# Mutating an antibody Fv against a bacterial helix-turn-helix regulator

The target was a bacterial helix-turn-helix transcriptional regulator. Its site was a mostly helical surface with short connecting loops, rich in charged and polar side chains.

Target sequence: MDKLRIVNDIRTLRFLSGEMTQTQLGHRVGLTRQTIAAIESGKYSPSLEAAFRIAEVFGKRIDEVFRHESPDVKPDVKPDTKRDDSGRHAPAASTRA

Starting Fv: VH: QVQLVQSGAEVKKPGSSVKVSCKASGGSFDDILISWVRQAPGQGLEYLGEVDLDYGETNYNKKFKGRVTITADKSTSTAYMELSSLRSEDTAVYYCARTGYDSSGEPTPFAYWGQGTMVTVSS VL: DVVMTQSPLSLPVTLGQPASISCRSSQSLTGIYLNGFLNWFQQRPGQSPRRLIYKVSNRDSGVPDRFSGSGSGTDFTLKISRVEAEDVGVYYCMQDLPVQSTFGQGTKLEIK

Predicted starting complex, target first:
């Protein structure tokens, strides 16, 4: 469907940042602890401003905290050759975990 | 319809502990936080703490410093509040409450309340 | 801790007349925050609390439109445009800033 799935690393980043609580993160970014919990669990998408504020708490760019979960190509793939011939992908991209 | 059903009334002696349960039923299974609030006879409302159902993270009113333990069992949609080292001033009705959502899907606090559990502490 | 102070604590009102309840916080609930942190609850005699208003001015579903909330900074107001007999009870404001929630002392509304 519309089907962009956004995942985030907030729980991990909070732990690595001195075990920051959801309450403490909320205080830093101006959101309730309920909203932080919902963002972290993926039940609620933050506004763009909220996402930037969260990333700034961790000293990260927004795309280092929130990322698009790539669609699984295998189950519904028809062999689509677009990847093959345009492969000017700086690309590298591919080797990351 | 969301409902929060709490365990029954308790009579306890000073120095003991009490554990109150709060079972959520009906509605969506999208509970983010379950909170606990108490009300002594003739008095106002006092926040005790809460638990995040997804990760078990808690937040406590520091006035109760180590006497309150709040836990949850997501598989049964049940939260528990345990208050230890009871004193007569802990006599109160104990309420659970949970998060709701506005029309944009943002969480909102204390949207649904349990029926309350009377805890009486007397020697 | 954020202290919430309500006035009046006792509010006798004639049926059909307006009522107004004030709530003041010890620190601003707006400004740097991205959403509103002030809520209003009603507790009728013998019942659990019921939320009336969240985020300063948003009425919950099923709450009559004679109830309205307003305010900013440290000063907030709940108004009832025409008091009805069913409005008897105690009204609480509550802030839910990230550290912990705190309630006002309550305002007991009675029909005189």
């Amino acid at each position: 469907m519309d089907k962009l799935r956004i995942v985030n690393d907030i729980r991990t980043l909070r732990f690595l940042s001195g075990e920051m609580t959801q309450t403490q993160l909320g205080h830093r970014v101006g959101l309730t602890r309920q909203t932080i919990a919902a963002i972290e669990s993926g039940k609620y998408s933050p506004s763009l401003e909220a996402a930037f504020r969260i990333a700034e708490v961790f000293g990260k760019r927004i795309d280092e905290v929130f990322r698009h979960e790539s669609p699984d190509v295998k189950p519904d793939v028809k062999p689509d050759t677009k990847r093959d011939d345009s492969g000017r992908h700086a690309p590298a991209a591919s080797t990351r975990a | 319809q969301v409902q929060l059903v709490q365990s029954g009334a308790e009579v306890k002696k000073p120095g003991s502990s009490v554990k109150v349960s709060c079972k959520a039923s009906g509605g969506s299974f999208d509970d983010i936080l379950i909170s606990w609030v108490r009300q002594a006879p003739g008095q106002g409302l006092e926040y005790l703490g809460e638990v995040d159902l997804d990760y078990g993270e808690t937040n406590y009113n520091k006035k109760f410093k180590g006497r309150v333990t709040i836990t949850a069992d997501k598989s049964t949609s049940t939260a528990y509040m345990e208050l230890s080292s009871l004193r007569s001033e802990d006599t109160a009705v104990y309420y659970c409450a949970r998060t709701g959502y506005d029309s944009s899907g943002e969480p909102t606090p204390f949207a649904y309340w349990g029926q309350g559990t009377m805890v009486t502490v007397s020697s | 801790d954020v202290v919430m102070t309500q006035s009046p604590l006792s509010l006798p009102v004639t049926l059909g007349q307006p009522a107004s309840i004030s709530c003041r916080s010890s620190q601003s609930l707006t400004g740097i925050y991205l959403n509103g942190f002030l809520n209003w609850f009603q507790q009728r005699p013998g019942q659990s609390p019921r939320r009336l208003i969240y985020k300063v001015s948003n009425r919950d579903s099923g709450v009559p439109d004679r109830f309205s909330g307003s305010g900013s900074g440290t000063d907030f107001t709940l108004k009832i445009s025409r008091v009805e007999a069913e409005d008897v009870g105690v009204y609480y404001c509550m802030q839910d800033l990230p550290v912990q929630s705190t309630f006002g002392q309550g305002t007991k509304l009675e029909i005189k």

All structures and binding effects described here were computed, so however plausible, they remain unmeasured predictions. Binder residues carry H: or L: for the heavy or light chain, and target residues have no prefix. Numbering is sequential along each chain.

Initially, acidic residues in CDR-H2 faced the target's Arg14, Arg33 and Lys43. CDR-H3 lay against Thr35 and Tyr44, while CDR-L1 covered Gly30, Leu31 and Arg53.

## Trial 1: H:Glu57 to Tyr

Mutating H:Glu57 to Tyr sent computed binding far below the start. The glutamate had formed a salt bridge with Arg14 and a hydrogen bond to the Gln22 backbone. No reliable pose emerged for the variant, so losing the charge pair was a likely but unconfirmed cause.

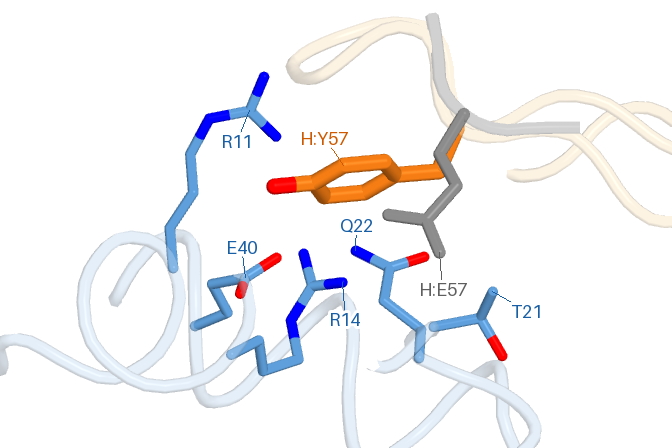
H:Glu57 to Tyr laid onto the earlier pose, with the old side chain gray, the new one orange and target residues including Arg14 and Gln22 blue. Each close-up shows one of several predicted models, with close polar atoms joined by dashes; the text goes by what most predictions agree on, which may be fewer bonds.

## Trial 2: L:Leu97 to Tyr

L:Leu97 to Tyr outperformed the start in silico and became the current lead. This CDR-L3 leucine had bonded to Arg33 through its backbone. Tyrosine instead hydrogen-bonded to the His27 backbone and packed against His27, Gly30 and Leu31. A flat ring probably suited the surface left open by glycine, although the pose also shifted, bringing H:Ile32 and H:Thr99 against Gln34.

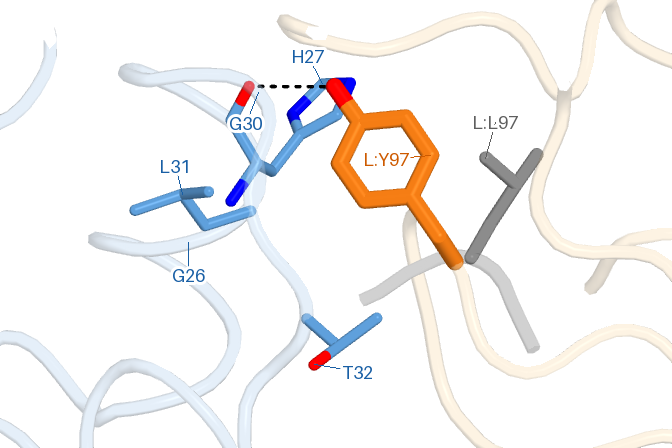
L:Leu97 to Tyr beside His27, Gly30 and Leu31.

## Trial 3: H:Glu106 to Ile

H:Glu106 to Ile was predicted to be strongly deleterious. In CDR-H3, the glutamate had hydrogen-bonded to Thr35 and rested against Thr35 and Tyr44. Isoleucine's side chain cannot make that bond, which may explain why the variant could not be placed with confidence.

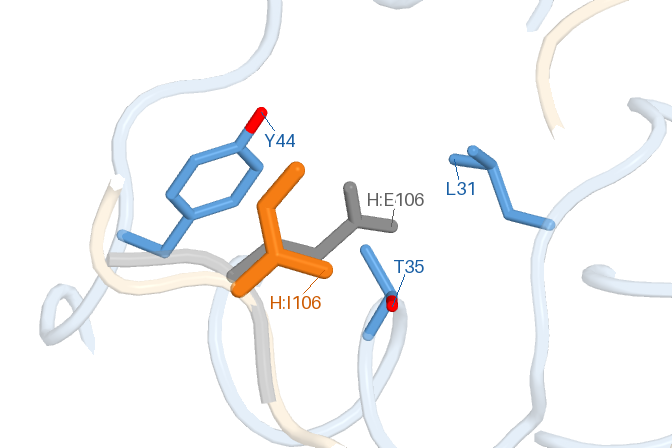
H:Glu106 to Ile near Thr35 and Tyr44.

## Trial 4: H:Glu50 to Asp, L:Ile32 to Tyr, L:Asn35 to Glu

Together, H:Glu50 to Asp, L:Ile32 to Tyr and L:Asn35 to Glu had a positive predicted effect, and this design became the current lead. The shorter H:Asp50 kept the salt bridge to Arg33. In CDR-L1, L:Tyr32 retained packing on Gly30 and Arg53 and added Val29, but gave up isoleucine's other contacts. L:Glu35 only grazed Gly30, where asparagine had made no steady contact.

Nearby, L:Tyr33 gained a hydrogen bond to the Val29 backbone. No single mutation could be credited.

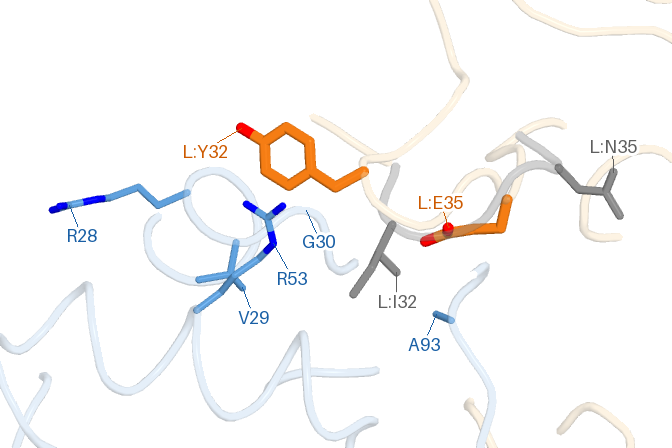
L:Ile32 to Tyr and L:Asn35 to Glu near Val29, Gly30 and Arg53, with the old binder laid onto the new pose.

## Trial 5: H:Ser104 to Gly

H:Ser104 to Gly was predicted to be neutral and was not kept. Both residues merely brushed Tyr44, suggesting that this CDR-H3 hydroxyl contributed little.

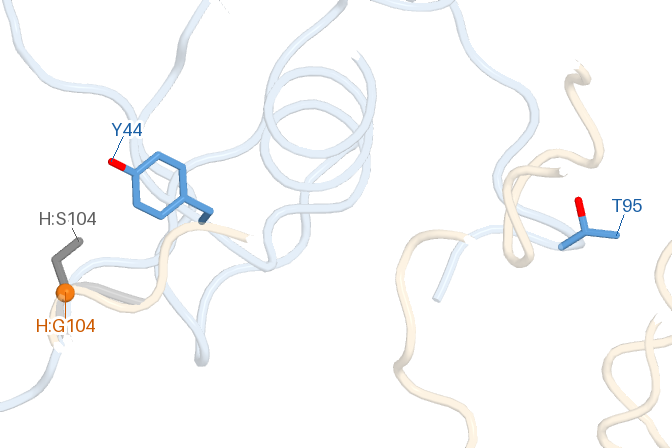
H:Ser104 to Gly near Tyr44.

## Trial 6: L:Tyr97 to Arg

With L:Tyr97 changed to Arg, computed binding went down sharply. Arginine hardly reached His27, losing tyrosine's hydrogen bond and its packing on Gly30 and Leu31. L:Tyr33 also lost its bond to Val29. A flexible, charged chain was apparently a poor substitute for the ring.

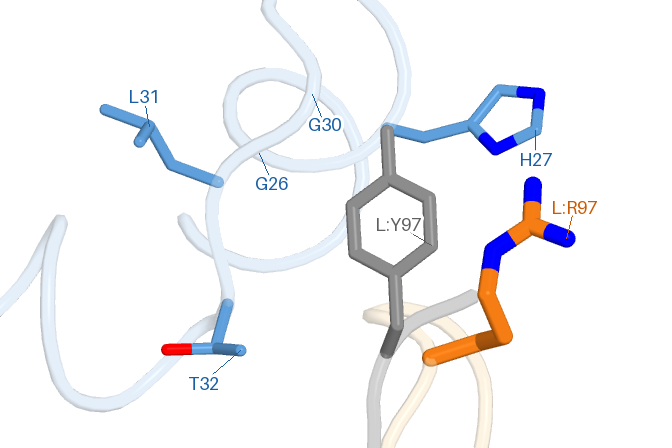
L:Tyr97 to Arg beside His27, Gly30 and Leu31.

## Trial 7: H:Asp54 to Trp, H:Glu57 to Leu, H:Glu106 to Trp

The combination of H:Asp54 to Trp, H:Glu57 to Leu and H:Glu106 to Trp scored far below the current lead. These acids had engaged Lys43, Arg14 and Thr35, respectively, and their hydrophobic replacements yielded no trustworthy pose. Lost polar pairing and added bulk were both plausible causes.

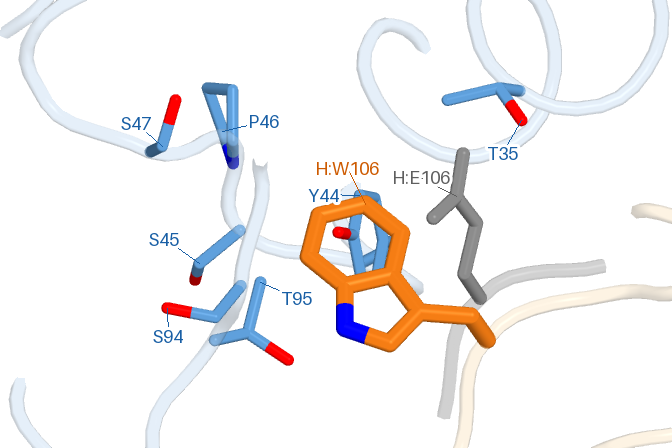
H:Glu106 to Trp laid onto the earlier pose, near Thr35 and Tyr44.

## Trial 8: H:Thr99 to Met, H:Glu106 to Asp, L:Tyr32 to Phe

For H:Thr99 to Met, H:Glu106 to Asp and L:Tyr32 to Phe, the predicted effect was negative. Methionine preserved the packing on Gln34, while phenylalanine kept only Arg53. Aspartate hydrogen-bonded to Tyr44 instead of Thr35, perhaps for lack of reach. H:Asp30 also replaced H:Asp54 as the salt-bridge partner of Lys43, so blame was hard to assign.

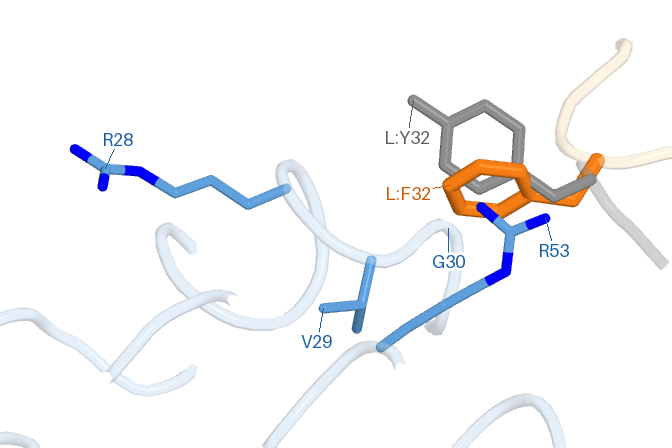
L:Tyr32 to Phe near Val29, Gly30 and Arg53.

## Trial 9: H:Tyr55 to Asp, L:Tyr32 to Pro, L:Tyr33 to Phe

A variant carrying H:Tyr55 to Asp, L:Tyr32 to Pro and L:Tyr33 to Phe underperformed the current lead in silico. H:Asp55 added a salt bridge to Arg11, where tyrosine had only packed, but sat near the like-charged Glu40. Both light-chain positions lost contact with Val29, and H:Asp54 lost its bridge to Lys43. These costs seemingly outweighed the new charge pair.

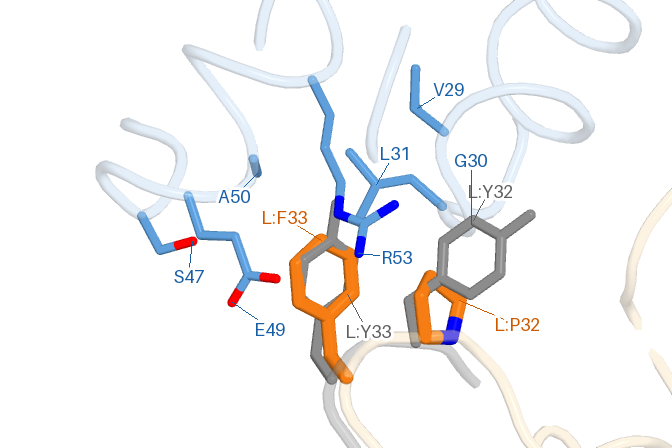
L:Tyr33 to Phe and L:Tyr32 to Pro near Val29, Leu31 and Arg53.

## Trial 10: H:Val51 to Asp

Changing H:Val51 to Asp had a large negative predicted effect. Valine had scarcely touched Arg33 and aspartate made no steady contact, so direct contacts explained little. The charge may have disturbed CDR-H2, since neighboring H:Asp52 lost its hydrogen bond to Gln22.

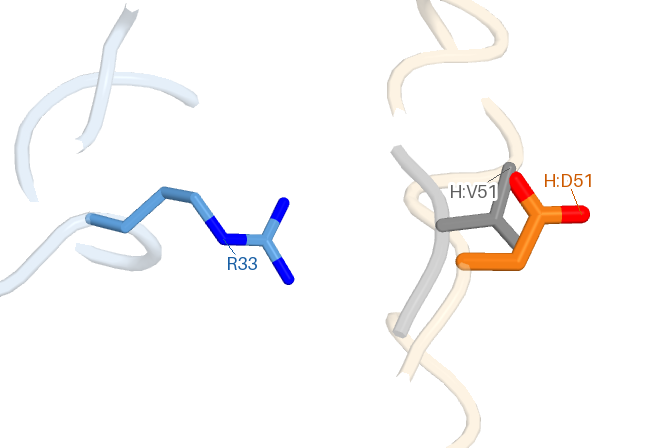
H:Val51 to Asp near Arg33.

## Trial 11: L:Tyr32 to Pro

On its own, L:Tyr32 to Pro scored about level with the current lead and was not adopted. Proline kept Gly30 but lost Val29 and Arg53, so the ring's packing looked dispensable. That pointed toward the other mutations, or their combination with proline, as the problem in trial 9.

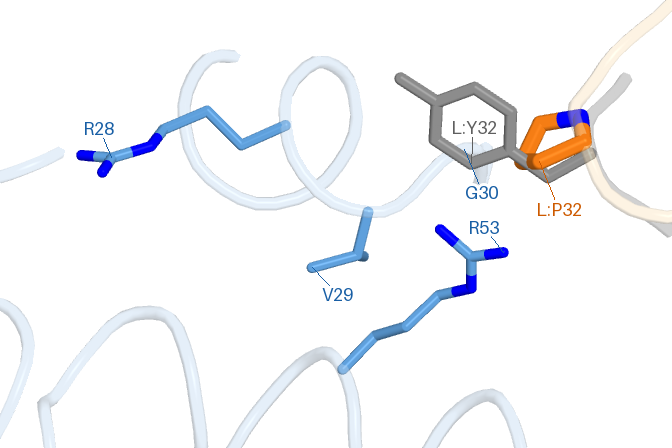
L:Tyr32 to Pro beside Val29, Gly30 and Arg53.

## Trial 12: H:Asp52 to Thr, H:Thr108 to Leu, L:Tyr33 to Trp

With H:Asp52 to Thr, H:Thr108 to Leu and L:Tyr33 to Trp, computed binding went down steeply. H:Thr52 lacked aspartate's hydrogen bond to Gln22, and H:Leu108 lost a marginal contact with Gln34. Tryptophan kept tyrosine's contacts and added a bond to the Gly30 backbone. The damage may therefore have lain in the heavy chain, which also lost its Lys43 salt bridge, but no mutation was isolated.

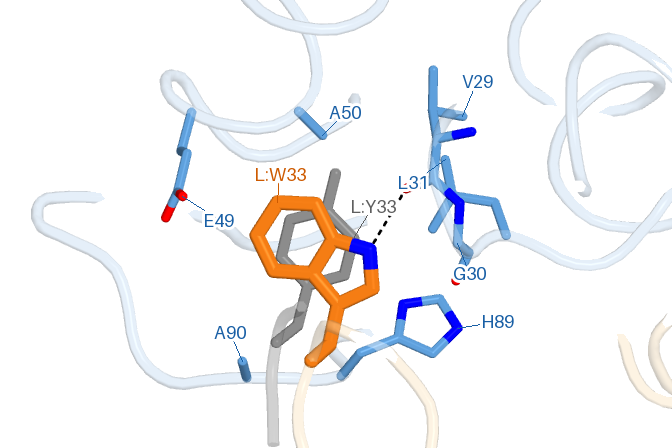
L:Tyr33 to Trp near Val29, Gly30, Leu31 and Glu49.

## Trial 13: H:Ser103 to Thr

H:Ser103 to Thr left computed binding essentially unchanged, and serine stayed. Neither residue made steady contact with the target, so the extra methyl group in CDR-H3 presumably had nothing to engage.

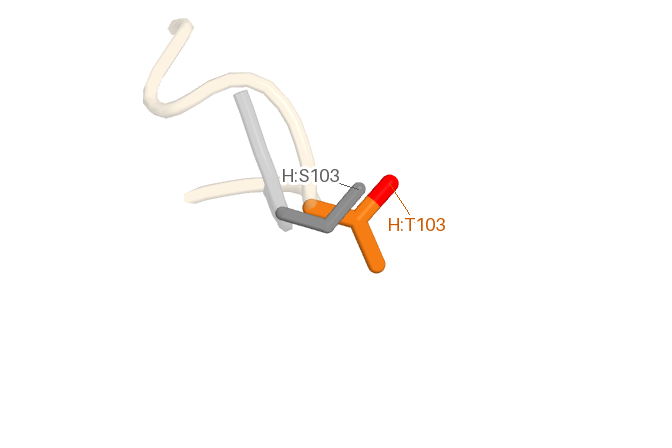
H:Ser103 to Thr, with no target residue close enough to draw.

## Trial 14: H:Ile32 to Arg, L:Asp96 to Leu, L:Pro98 to Ser

H:Ile32 to Arg, L:Asp96 to Leu and L:Pro98 to Ser were jointly predicted to be highly deleterious. The CDR-H1 isoleucine had nestled against Gln34, Ala37, Ala38 and Lys43, the aspartate had hydrogen-bonded to Gln34, and the proline had been peripheral. Placing arginine beside Lys43 and removing a polar partner could both have hurt, but there was no dependable pose to check.

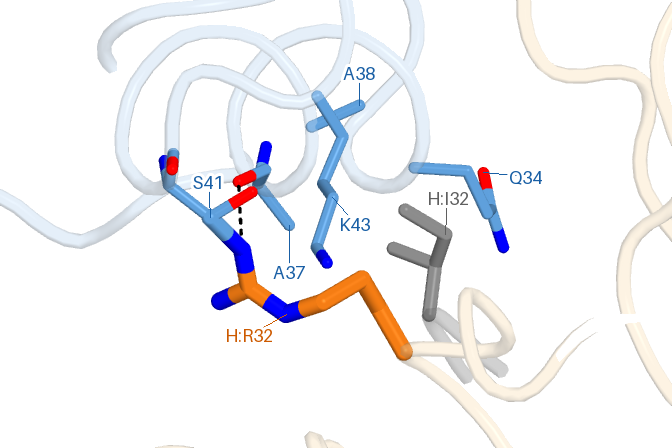
H:Ile32 to Arg near Gln34, Ala37, Ala38 and Lys43.

## Trial 15: H:Pro107 to Leu, L:Tyr33 to Met, L:Glu35 to Tyr

The design with H:Pro107 to Leu, L:Tyr33 to Met and L:Glu35 to Tyr greatly underperformed in silico. Leucine traded Gln34 for Tyr44, while adjacent H:Glu106 lost its contacts, perhaps because proline had shaped the loop. Methionine kept Glu49, Ala50 and Arg53 but released Val29, Gly30 and Leu31. L:Tyr35 found no lasting partner.

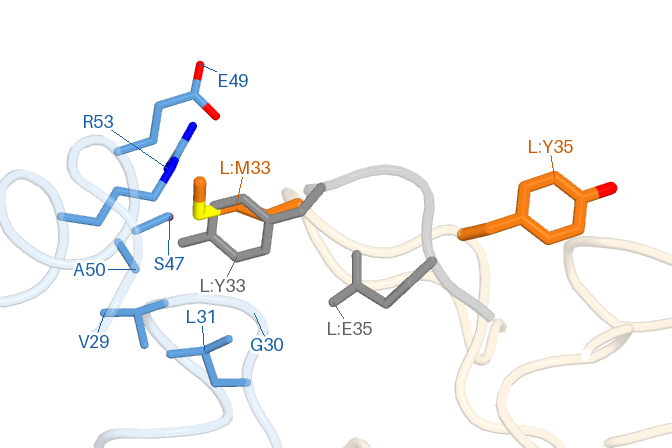
L:Tyr33 to Met and L:Glu35 to Tyr near Val29, Gly30, Leu31 and Arg53.

## Trial 16: L:Leu34 to Ile, L:Tyr97 to Arg, L:Pro98 to Arg

Combined, L:Leu34 to Ile, L:Tyr97 to Arg and L:Pro98 to Arg scored far below the current lead. Neither residue at L:34 held the target. Both arginines hydrogen-bonded to His27, but tyrosine's packing on Gly30 and Leu31 disappeared, and CDR-L1 loosened as in trial 6. The new bonds apparently could not compensate.

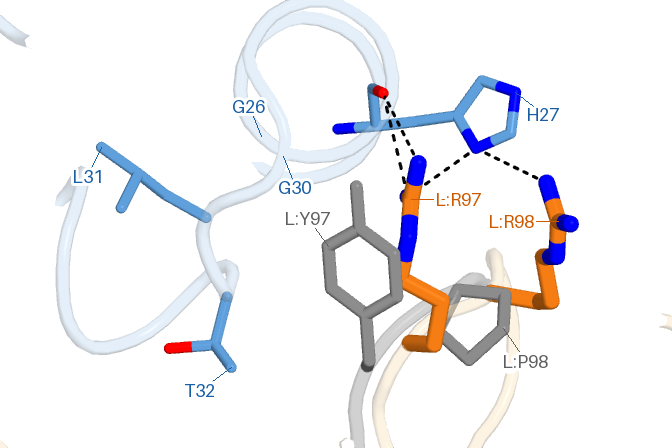
L:Tyr97 to Arg and L:Pro98 to Arg beside His27, Gly30 and Leu31.

## Trial 17: L:Tyr97 to Leu

Reverting L:Tyr97 to Leu was predicted to be deleterious. Leucine made no steady contact where tyrosine had engaged His27, Gly30 and Leu31. This agreed with trial 2 and suggested that hydrophobicity alone was insufficient here.

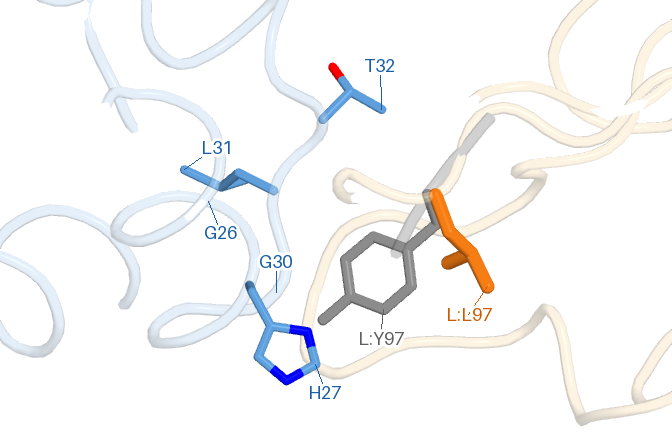
L:Tyr97 to Leu near His27, Gly30 and Leu31.

## Trial 18: H:Glu57 to Ser

For H:Glu57 to Ser, the predicted effect was strongly negative. Serine lacked the charge and length with which glutamate had reached Arg14 and Gln22, and no convincing pose was found. Since small serine fared like bulky tyrosine, the missing carboxylate was a likelier cause than crowding.

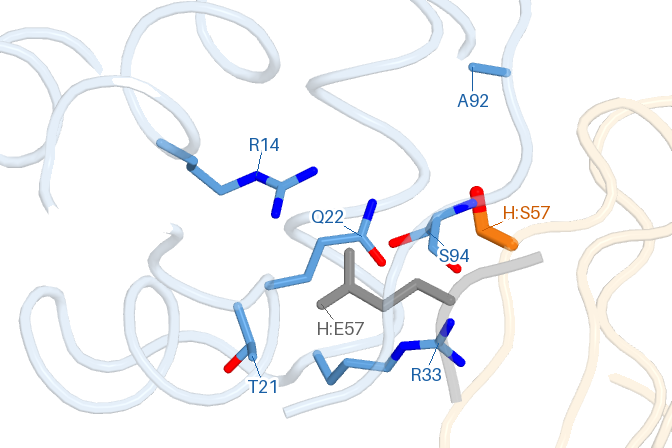
H:Glu57 to Ser near Arg14, Gln22 and Arg33.

## The final design and what the target wanted

The best design came from trial 4 and carried H:Glu50 to Asp, L:Ile32 to Tyr, L:Asn35 to Glu and L:Leu97 to Tyr. It far outperformed the start in silico, with moderate confidence in its predicted interface.

Final Fv: VH: QVQLVQSGAEVKKPGSSVKVSCKASGGSFDDILISWVRQAPGQGLEYLGDVDLDYGETNYNKKFKGRVTITADKSTSTAYMELSSLRSEDTAVYYCARTGYDSSGEPTPFAYWGQGTMVTVSS VL: DVVMTQSPLSLPVTLGQPASISCRSSQSLTGYYLEGFLNWFQQRPGQSPRRLIYKVSNRDSGVPDRFSGSGSGTDFTLKISRVEAEDVGVYYCMQDYPVQSTFGQGTKLEIK

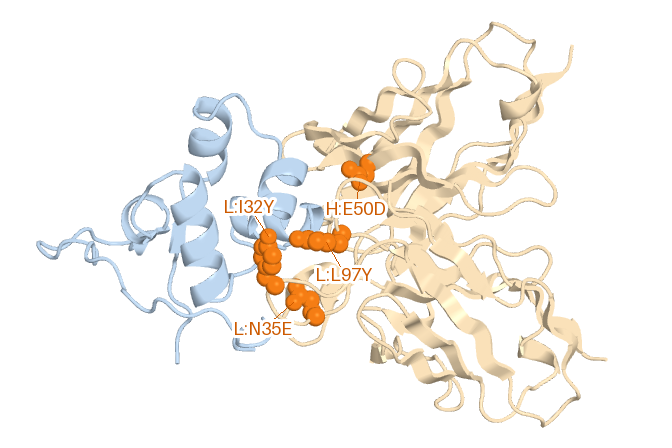
The final complex, with the target pale blue, the binder pale orange and the mutated side chains as orange spheres.

The predictions favored a heavy chain offering acids to the target's basic and polar residues. The clearest cases were H:Glu57 at Arg14 and H:Glu106 at Thr35. H:Asp50 at Arg33, H:Asp52 at Gln22 and H:Asp54 at Lys43 extended that pattern, while the compact, nonpolar H:Ile32 and H:Pro107 covered the helix around Ala38, though none of these was tested alone.

On the light chain, the predictions favored aromatic side chains with hydrogen-bonding groups around the target's His27 to Leu31 stretch. L:Tyr97 had direct support, whereas the case for L:Tyr33 rested on its contacts and on combined mutations. L:32, H:103 and H:104 tolerated the single substitutions tried.

The changes to avoid, by these predictions, were removing either key glutamate, replacing L:Tyr97 with arginine or leucine, and putting an acid at H:Val51, which mattered despite hardly touching the target.